The nanobody covered a patch of a Silvimonas glyoxylase I family protein built from several strands, adjoining helices and loops that included the C-terminal tail.

Target sequence: MTDAHLADHLLHLEQQLHQQNIRADAAALGQLLADDYFEHGINGTHWHKSAVIEALAQETFSERRISQFVLTRLAPDTALVTYAAERLATAQRPGARSLRSSIWQQREARWQMIFHQGTPLSSP

Starting nanobody: QVQLQESGGGLVQAGDSLRLSCTTSGSTGIISWTGWFRQAPGEEREFGASIELFGSTEYADSVKGRFTISRDNAKNTVYLQMNSLKAEDTAVYYCAAEILKDSSLADDPQYWGQGTQVTVSS

The predicted pose of the binder on its target:
Amino acid sequence: MTDAHLADHLLHLEQQLHQQNIRADAAALGQLLADDYFEHGINGTHWHKSAVIEALAQETFSERRISQFVLTRLAPDTALVTYAAERLATAQRPGARSLRSSIWQQREARWQMIFHQGTPLSSP
Amino acid sequence: QVQLQESGGGLVQAGDSLRLSCTTSGSTGIISWTGWFRQAPGEEREFGASIELFGSTEYADSVKGRFTISRDNAKNTVYLQMNSLKAEDTAVYYCAAEILKDSSLADDPQYWGQGTQVTVSS
Repeated sequence: MTDAHLADHLLHLEQQLHQQNIRADAAALGQLLADDYFEHGINGTHWHKSAVIEALAQETFSERRISQFVLTRLAPDTALVTYAAERLATAQRPGARSLRSSIWQQREARWQMIFHQGTPLSSP
Repeated sequence: QVQLQESGGGLVQAGDSLRLSCTTSGSTGIISWTGWFRQAPGEEREFGASIELFGSTEYADSVKGRFTISRDNAKNTVYLQMNSLKAEDTAVYYCAAEILKDSSLADDPQYWGQGTQVTVSS
């Protein structure tokens, strides 16, 4: 698999995670997130897969758009992706931007996310 | 549970000043932004001003130069200083805030106050 093909595939998977219908679907999230998925919470919490799936099921979510997507192949079965995510402003909610990093790994013939971290950006 | 409480509304005359306060209480997290919105009778709620985590501010064109948003972190309070008030500023003023979700993948929850009435008469 070429890096270009892998980048297109992982961009598609990342875009699914920014869709409300996927975020509300525990089974779909279960296929996208690895069983050993983790992230570091802002308050020092180590978040695992089941807790993140539960949190996403209870959120009010606004559409996010991905730009500046870059893939770095770390190993034949492991990739780092980095990108910008933007929530567009509405009449009741200001826009927001963040930089995102994810590590994806091939598990049982599918790519799953093992790590995610976001960095909020200030307004331009 | 996070709660936002507005205060400082009232009846004033055109040209007067008024300061609104929005105090946040309950479960504490890092506030990503706090903002003021207003709704006149029969109108849609509209953005007025906001202040975000790193101190950057934003204003609607209709209030720019007359309204100033500021923050006192020690009191968990955001202020809206409203100068040179006009009859068209008459509205219920709501504060709203988002608190950074501890998990990066999750979206930030949004909270609203119950509103405070500002009435500007001539």

Numbering runs sequentially along each chain, without an antibody scheme. Every structure and binding verdict here came from computation rather than experiment. Each variant was compared with the template, the best design up to that point, and all edits were to the binder.

The first variant combined Asp107Pro and Asp108Pro in CDR3. Asp107 had formed salt bridges with the target's Arg64, Arg87 and Arg93, while Asp108 hydrogen-bonded to Arg93 through its backbone. Per the model, the pair probably lowered affinity sharply. No reliable pose emerged, so lost charge and a stiffened loop could not be told apart as causes.

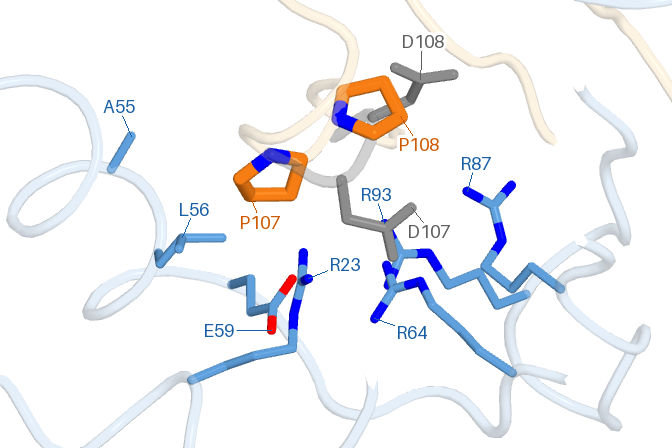
Asp107Pro and Asp108Pro near the target's Arg64, Arg87 and Arg93, with old side chains gray, new ones orange and target residues blue. In every panel, a dashed line is a polar contact in that particular model; the text follows the consensus of the predictions, so the two can differ.

Next came Leu100Ala and Asp102Ser in CDR3. Leu100 had rested on the target's Ile42, and Asp102 had hydrogen-bonded to Ile42, Asn43, Thr45 and Trp47. Our model estimated that these edits diminished binding. Ala100 hardly reached Ile42, and Ser102 lost the Thr45 bond, suggesting that the shorter side chains filled this site less well.

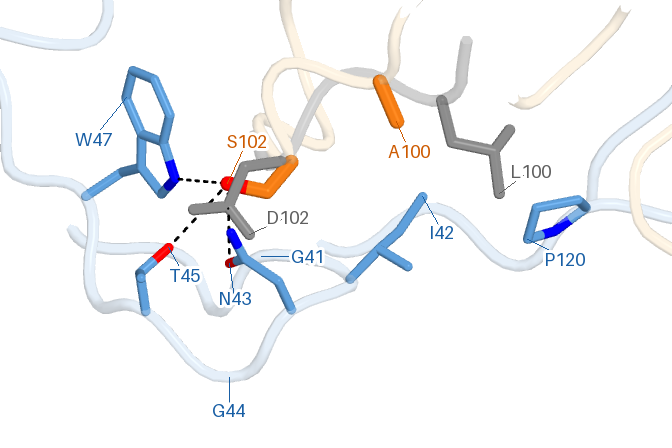
Leu100Ala and Asp102Ser beside the target's Ile42, Asn43, Thr45 and Trp47.

Ala106Lys and Asp107Trp replaced an alanine that grazed the target's Ala55 and Leu56, and the aspartate facing its arginines. This form was predicted to grip the target far less tightly. It could not be placed with confidence; adding positive charge and bulk near those arginines may have been responsible.

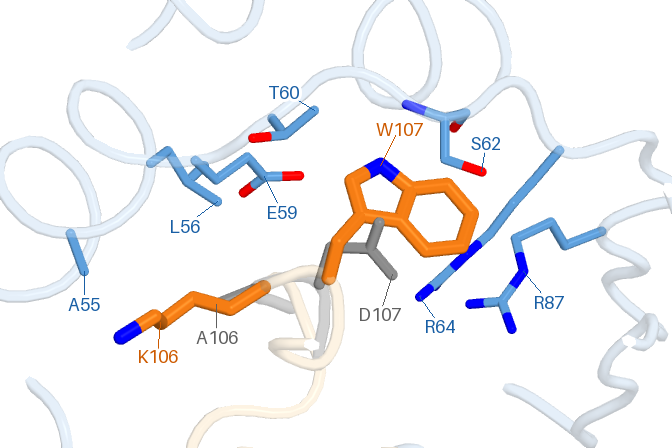
Ala106Lys and Asp107Trp near the target's Ala55, Leu56, Arg64 and Arg87.

Leu100Phe and Asp107Asn changed the residues facing the target's Ile42 and its arginine cluster, respectively. Per the model, they probably lowered affinity. Phe100 additionally reached the target's Pro120, but Asn107 traded the salt bridges for hydrogen bonds to Glu59, Thr60 and Arg64. Neighboring binder residues lost hydrogen bonds too, hinting at a disturbed loop.

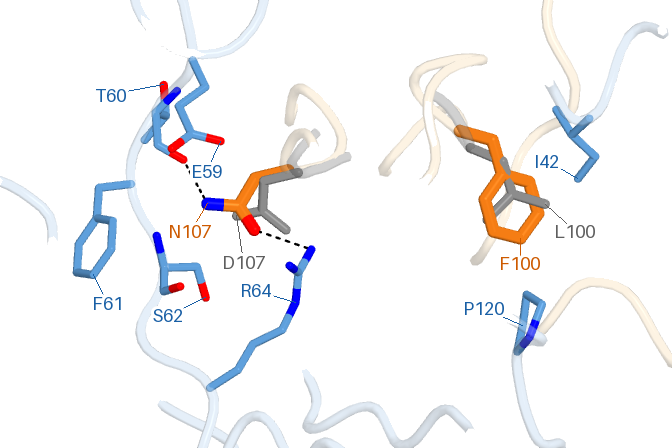
Leu100Phe and Asp107Asn with the target's Ile42, Glu59, Arg64 and Pro120.

Another variant paired Ala106Leu, at the light contact with the target's Ala55 and Leu56, with Asp108Pro, at the backbone bond to its Arg93. Our model estimated that this boosted binding, and it became the template. Leu106 packed against both helix residues, and Pro108 kept the bond. Leucine plausibly buried more greasy surface while proline steadied the loop, though neither was tested alone.

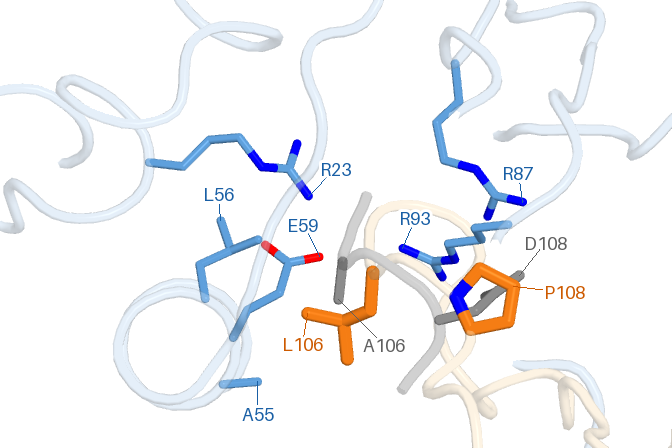
Ala106Leu and Asp108Pro near the target's Ala55, Leu56 and Arg93.

Phe54Thr in CDR2 and Leu105Trp in CDR3 altered residues lying against the target's Ser122 and its Leu17 and His116, respectively. The resulting form was expected to grip less tightly. Thr54 scarcely touched Ser122, whereas Trp105 added contacts with the target's His18, Tyr37 and Met113. Lost tail packing or an oversized ring may have outweighed those gains.

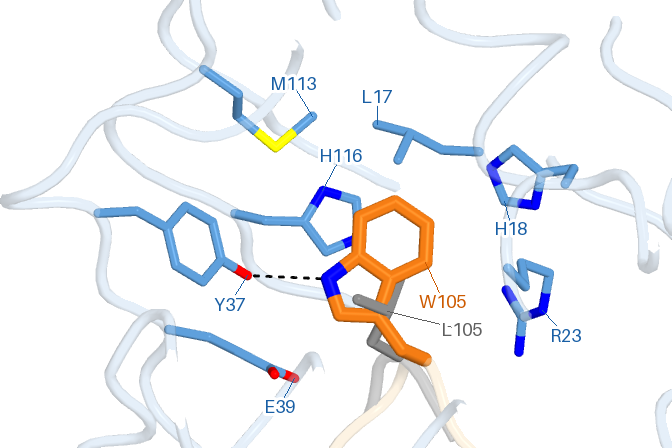
Leu105Trp among the target's Leu17, His18, Tyr37, Met113 and His116.

Ser56Leu, Glu98Lys, Ser104Gly and Leu105His came together. Ser56 had brushed the target's tail, Glu98 had paired with its Arg87 and Arg93, Ser104 had bonded to its Glu39, Arg100 and Gly118, and Leu105 had leaned on its Leu17. Per the model, affinity probably fell steeply. No dependable pose resulted; the charge reversal facing two arginines was one suspect among several.

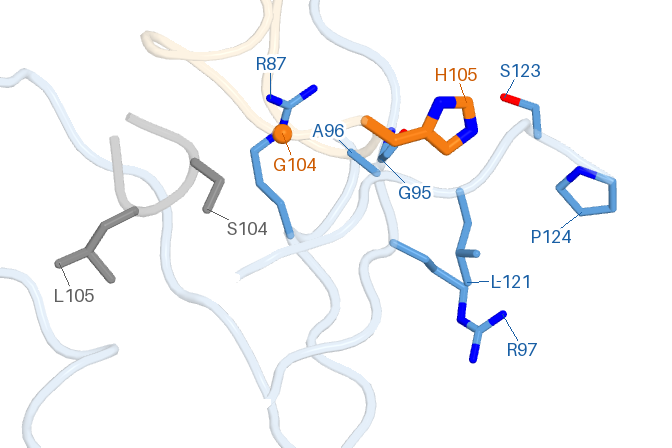
Ser104Gly and Leu105His laid onto the template's pose, with the target's Arg87, Arg97 and Leu121 drawn.

Phe54Leu and Ser104Glu revisited the contact with the target's Ser122 and the serine bonded to its Glu39 and Gly118. Our model estimated that binding was greatly diminished. Leu54 made only a glancing contact, and Glu104 kept its backbone bonds but lost the serine's side-chain bonding. Placing an acid beside Glu39 probably added repulsion.

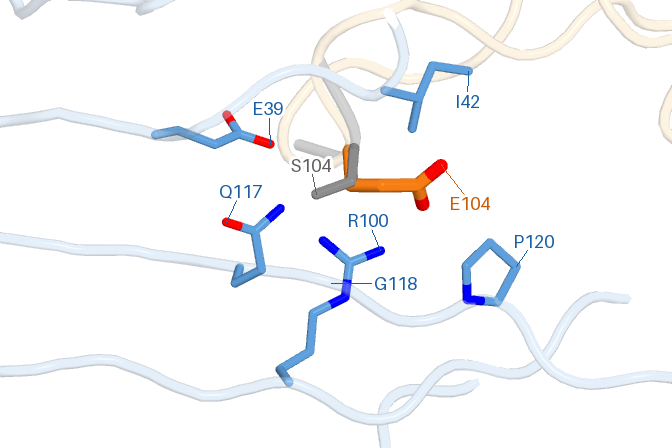
Ser104Glu beside the target's Glu39, Arg100, Gly118 and Pro120.

Ile30Val in CDR1, where isoleucine had skimmed the target's Ile42, accompanied Asp102Glu, Ser103Arg and Ser104Arg in the stretch bonded to its Glu39, Thr45 and Trp47. This form was modelled as gripping far less tightly. No credible pose was found, perhaps because longer side chains could not fit so close to the strands.

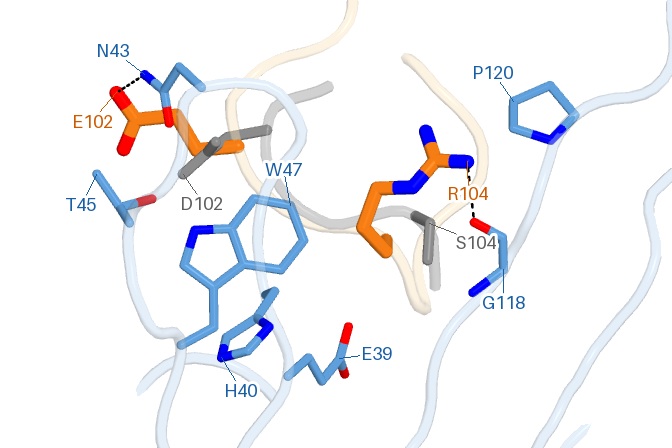
Asp102Glu and Ser104Arg near the target's Glu39, Thr45, Trp47 and Gly118.

Ser104Arg was also combined with Pro108Phe, changing the residues bonded to the target's Glu39 and Arg93, respectively. Per the model, affinity probably dropped a long way. The placement was unreliable. Arginine might have complemented Glu39 in charge, but likely needed more room than serine's site offered.

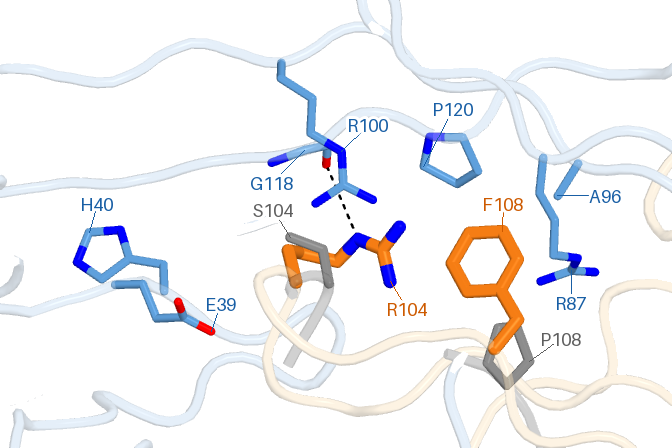
Ser104Arg and Pro108Phe with the target's Glu39, Arg87, Arg100 and Gly118.

Leu100Ile and Leu106Ser changed the leucines resting on the target's Ile42 and on its Ala55 and Leu56. Our model estimated that they severely diminished binding. Without a trustworthy pose, I could only infer that serine suited the greasy helix poorly, or that isoleucine's branching disturbed the loop.

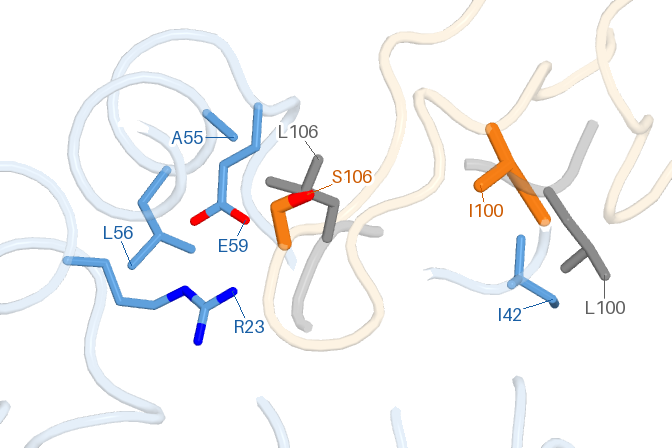
Leu100Ile and Leu106Ser near the target's Ile42, Ala55 and Leu56.

Glu52Ser, Asp102Ser, Leu106Ile and Asp107Glu altered residues touching, in order, the target's Ser122, its Ile42 loop, its Ala55 and Leu56, and its Arg64 and Arg93. This form's predicted grip was looser. Ser52 bonded to the tail and Glu107 added a salt bridge with Arg87, but Ser102 made a sparser network and Ile106 exchanged Leu56 for Trp47. Those losses may have dominated.

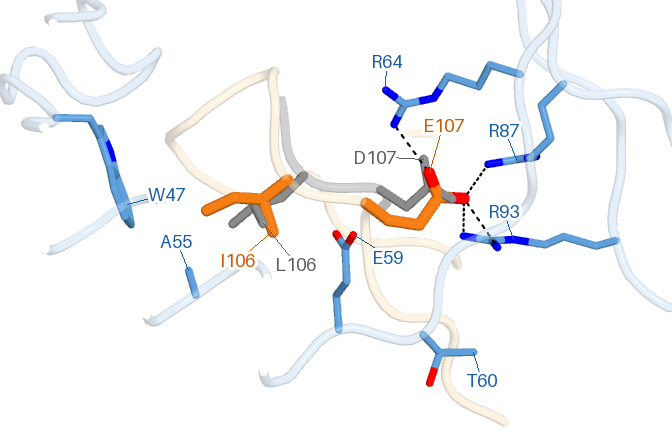
Leu106Ile and Asp107Glu among the target's Trp47, Ala55, Arg64, Arg87 and Arg93.

Ile30Pro and Glu52Asp changed a faint CDR1 contact with the target's Ile42 and a CDR2 contact with its Ser122. Per the model, they probably boosted affinity, and both entered the template. Pro30 packed on Ile42, Asp52 hydrogen-bonded to Ser122 and the Ser123 backbone, and the binder's Phe54 reached Leu121. The compact ring and shorter acid seemed to fit these loops more closely.

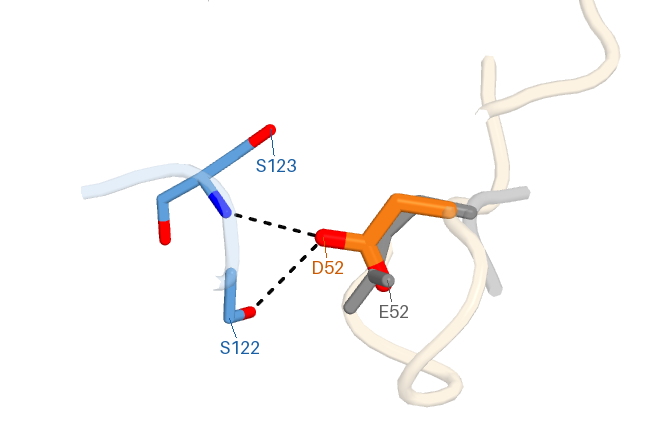
Glu52Asp beside the target's Ser122 and Ser123.

Gly29Asn, Leu53Met and Pro109Arg, at positions without lasting target contacts, were joined by Asp107Pro, whose aspartate had paired with the target's Arg64 and Arg93. Our model estimated that this set boosted binding, so all four were carried forward. Asn29 bonded to the target's Asn43 and Pro107 packed on Glu59 and Phe61, while Met53 and Arg109 only grazed the surface. The binder's Lys101 gained a salt bridge with Glu59, perhaps offsetting the lost ones. The proline pair from the first variant was thus tolerated in this setting.

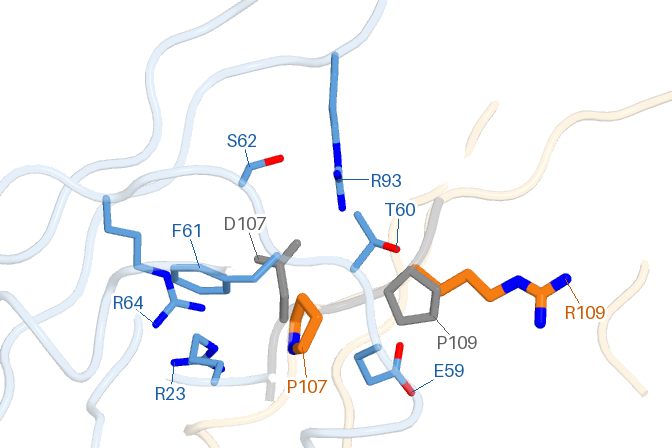
Asp107Pro and Pro109Arg near the target's Glu59, Phe61, Arg64 and Arg93.

Lys101Arg, Ser103His, Ser104Pro and Pro107Asp followed. Lys101 had paired with the target's Glu59, both serines had bonded to its Glu39, and Pro107 had rested on its Phe61. This form was computed to grip less tightly. Arg101 and His103 kept their partners and Asp107 regained Arg64, but Pro104 lost the bonds to Glu39 and Gly118. Proline lacks both a hydroxyl and a backbone NH, which may explain the decline.

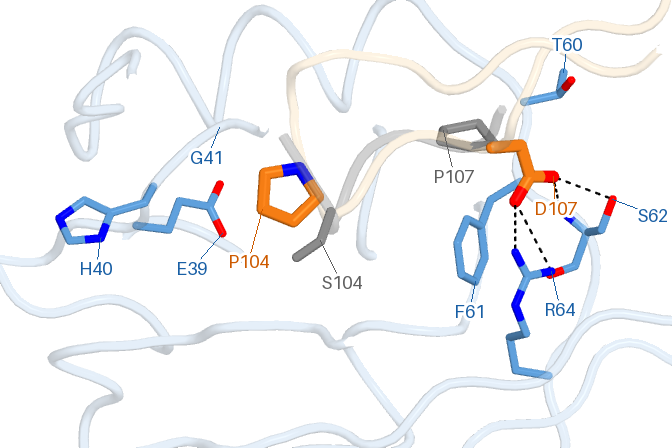
Ser104Pro and Pro107Asp with the target's Glu39, Phe61, Ser62 and Arg64.

Ile31Val, at a CDR1 position with no steady contact, was paired with Lys101Arg, at the salt bridge to the target's Glu59. Per the model, they probably did not appreciably alter affinity, and the template stayed. Val31 remained unengaged and Arg101 kept the bridge, suggesting that either positive residue served.

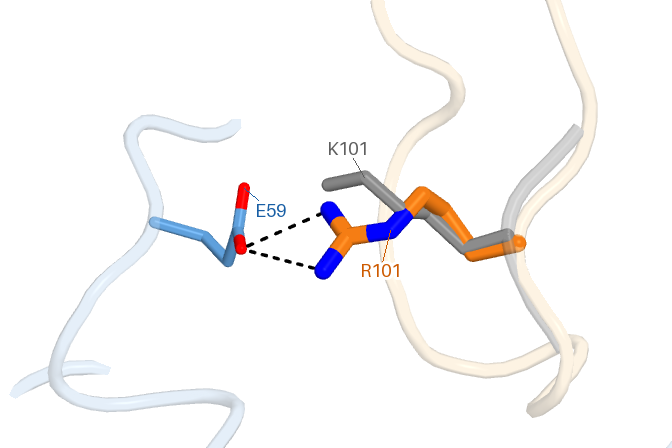
Lys101Arg facing the target's Glu59.

The best design carried Gly29Asn, Ile30Pro, Glu52Asp, Leu53Met, Ala106Leu, Asp107Pro, Asp108Pro and Pro109Arg. It had a confidently modelled interface and was predicted to bind far better than the start.

Final nanobody: QVQLQESGGGLVQAGDSLRLSCTTSGSTNPISWTGWFRQAPGEEREFGASIDMFGSTEYADSVKGRFTISRDNAKNTVYLQMNSLKAEDTAVYYCAAEILKDSSLLPPRQYWGQGTQVTVSS

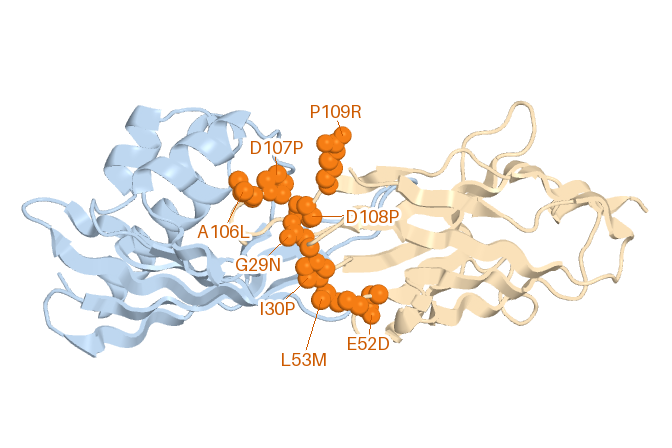
The final complex, with the target pale blue, the binder pale orange and side chains differing from the start as orange spheres.

Overall, the predictions favored a CDR3 with small polar residues against the target's strands: Asp102 by Thr45 and Trp47, and Ser103 and Ser104 by Glu39. They favored leucines at binder positions 100, 105 and 106, covering the target's Ile42, Leu17 and Leu56, along with Glu98 facing its Arg87 and Arg93 and a positive residue at 101 facing its Glu59. The binder's Asn29 and Pro30 suited the Ile42 loop, and its Asp52 and Phe54 suited the tail, while prolines at 107 and 108 depended on context.

The predictions argued against replacing the binder's Asp102 or Ser104, reversing the charge at 98, or putting polar residues at 106. Because edits always came in groups, these preferences remained inferences about individual positions.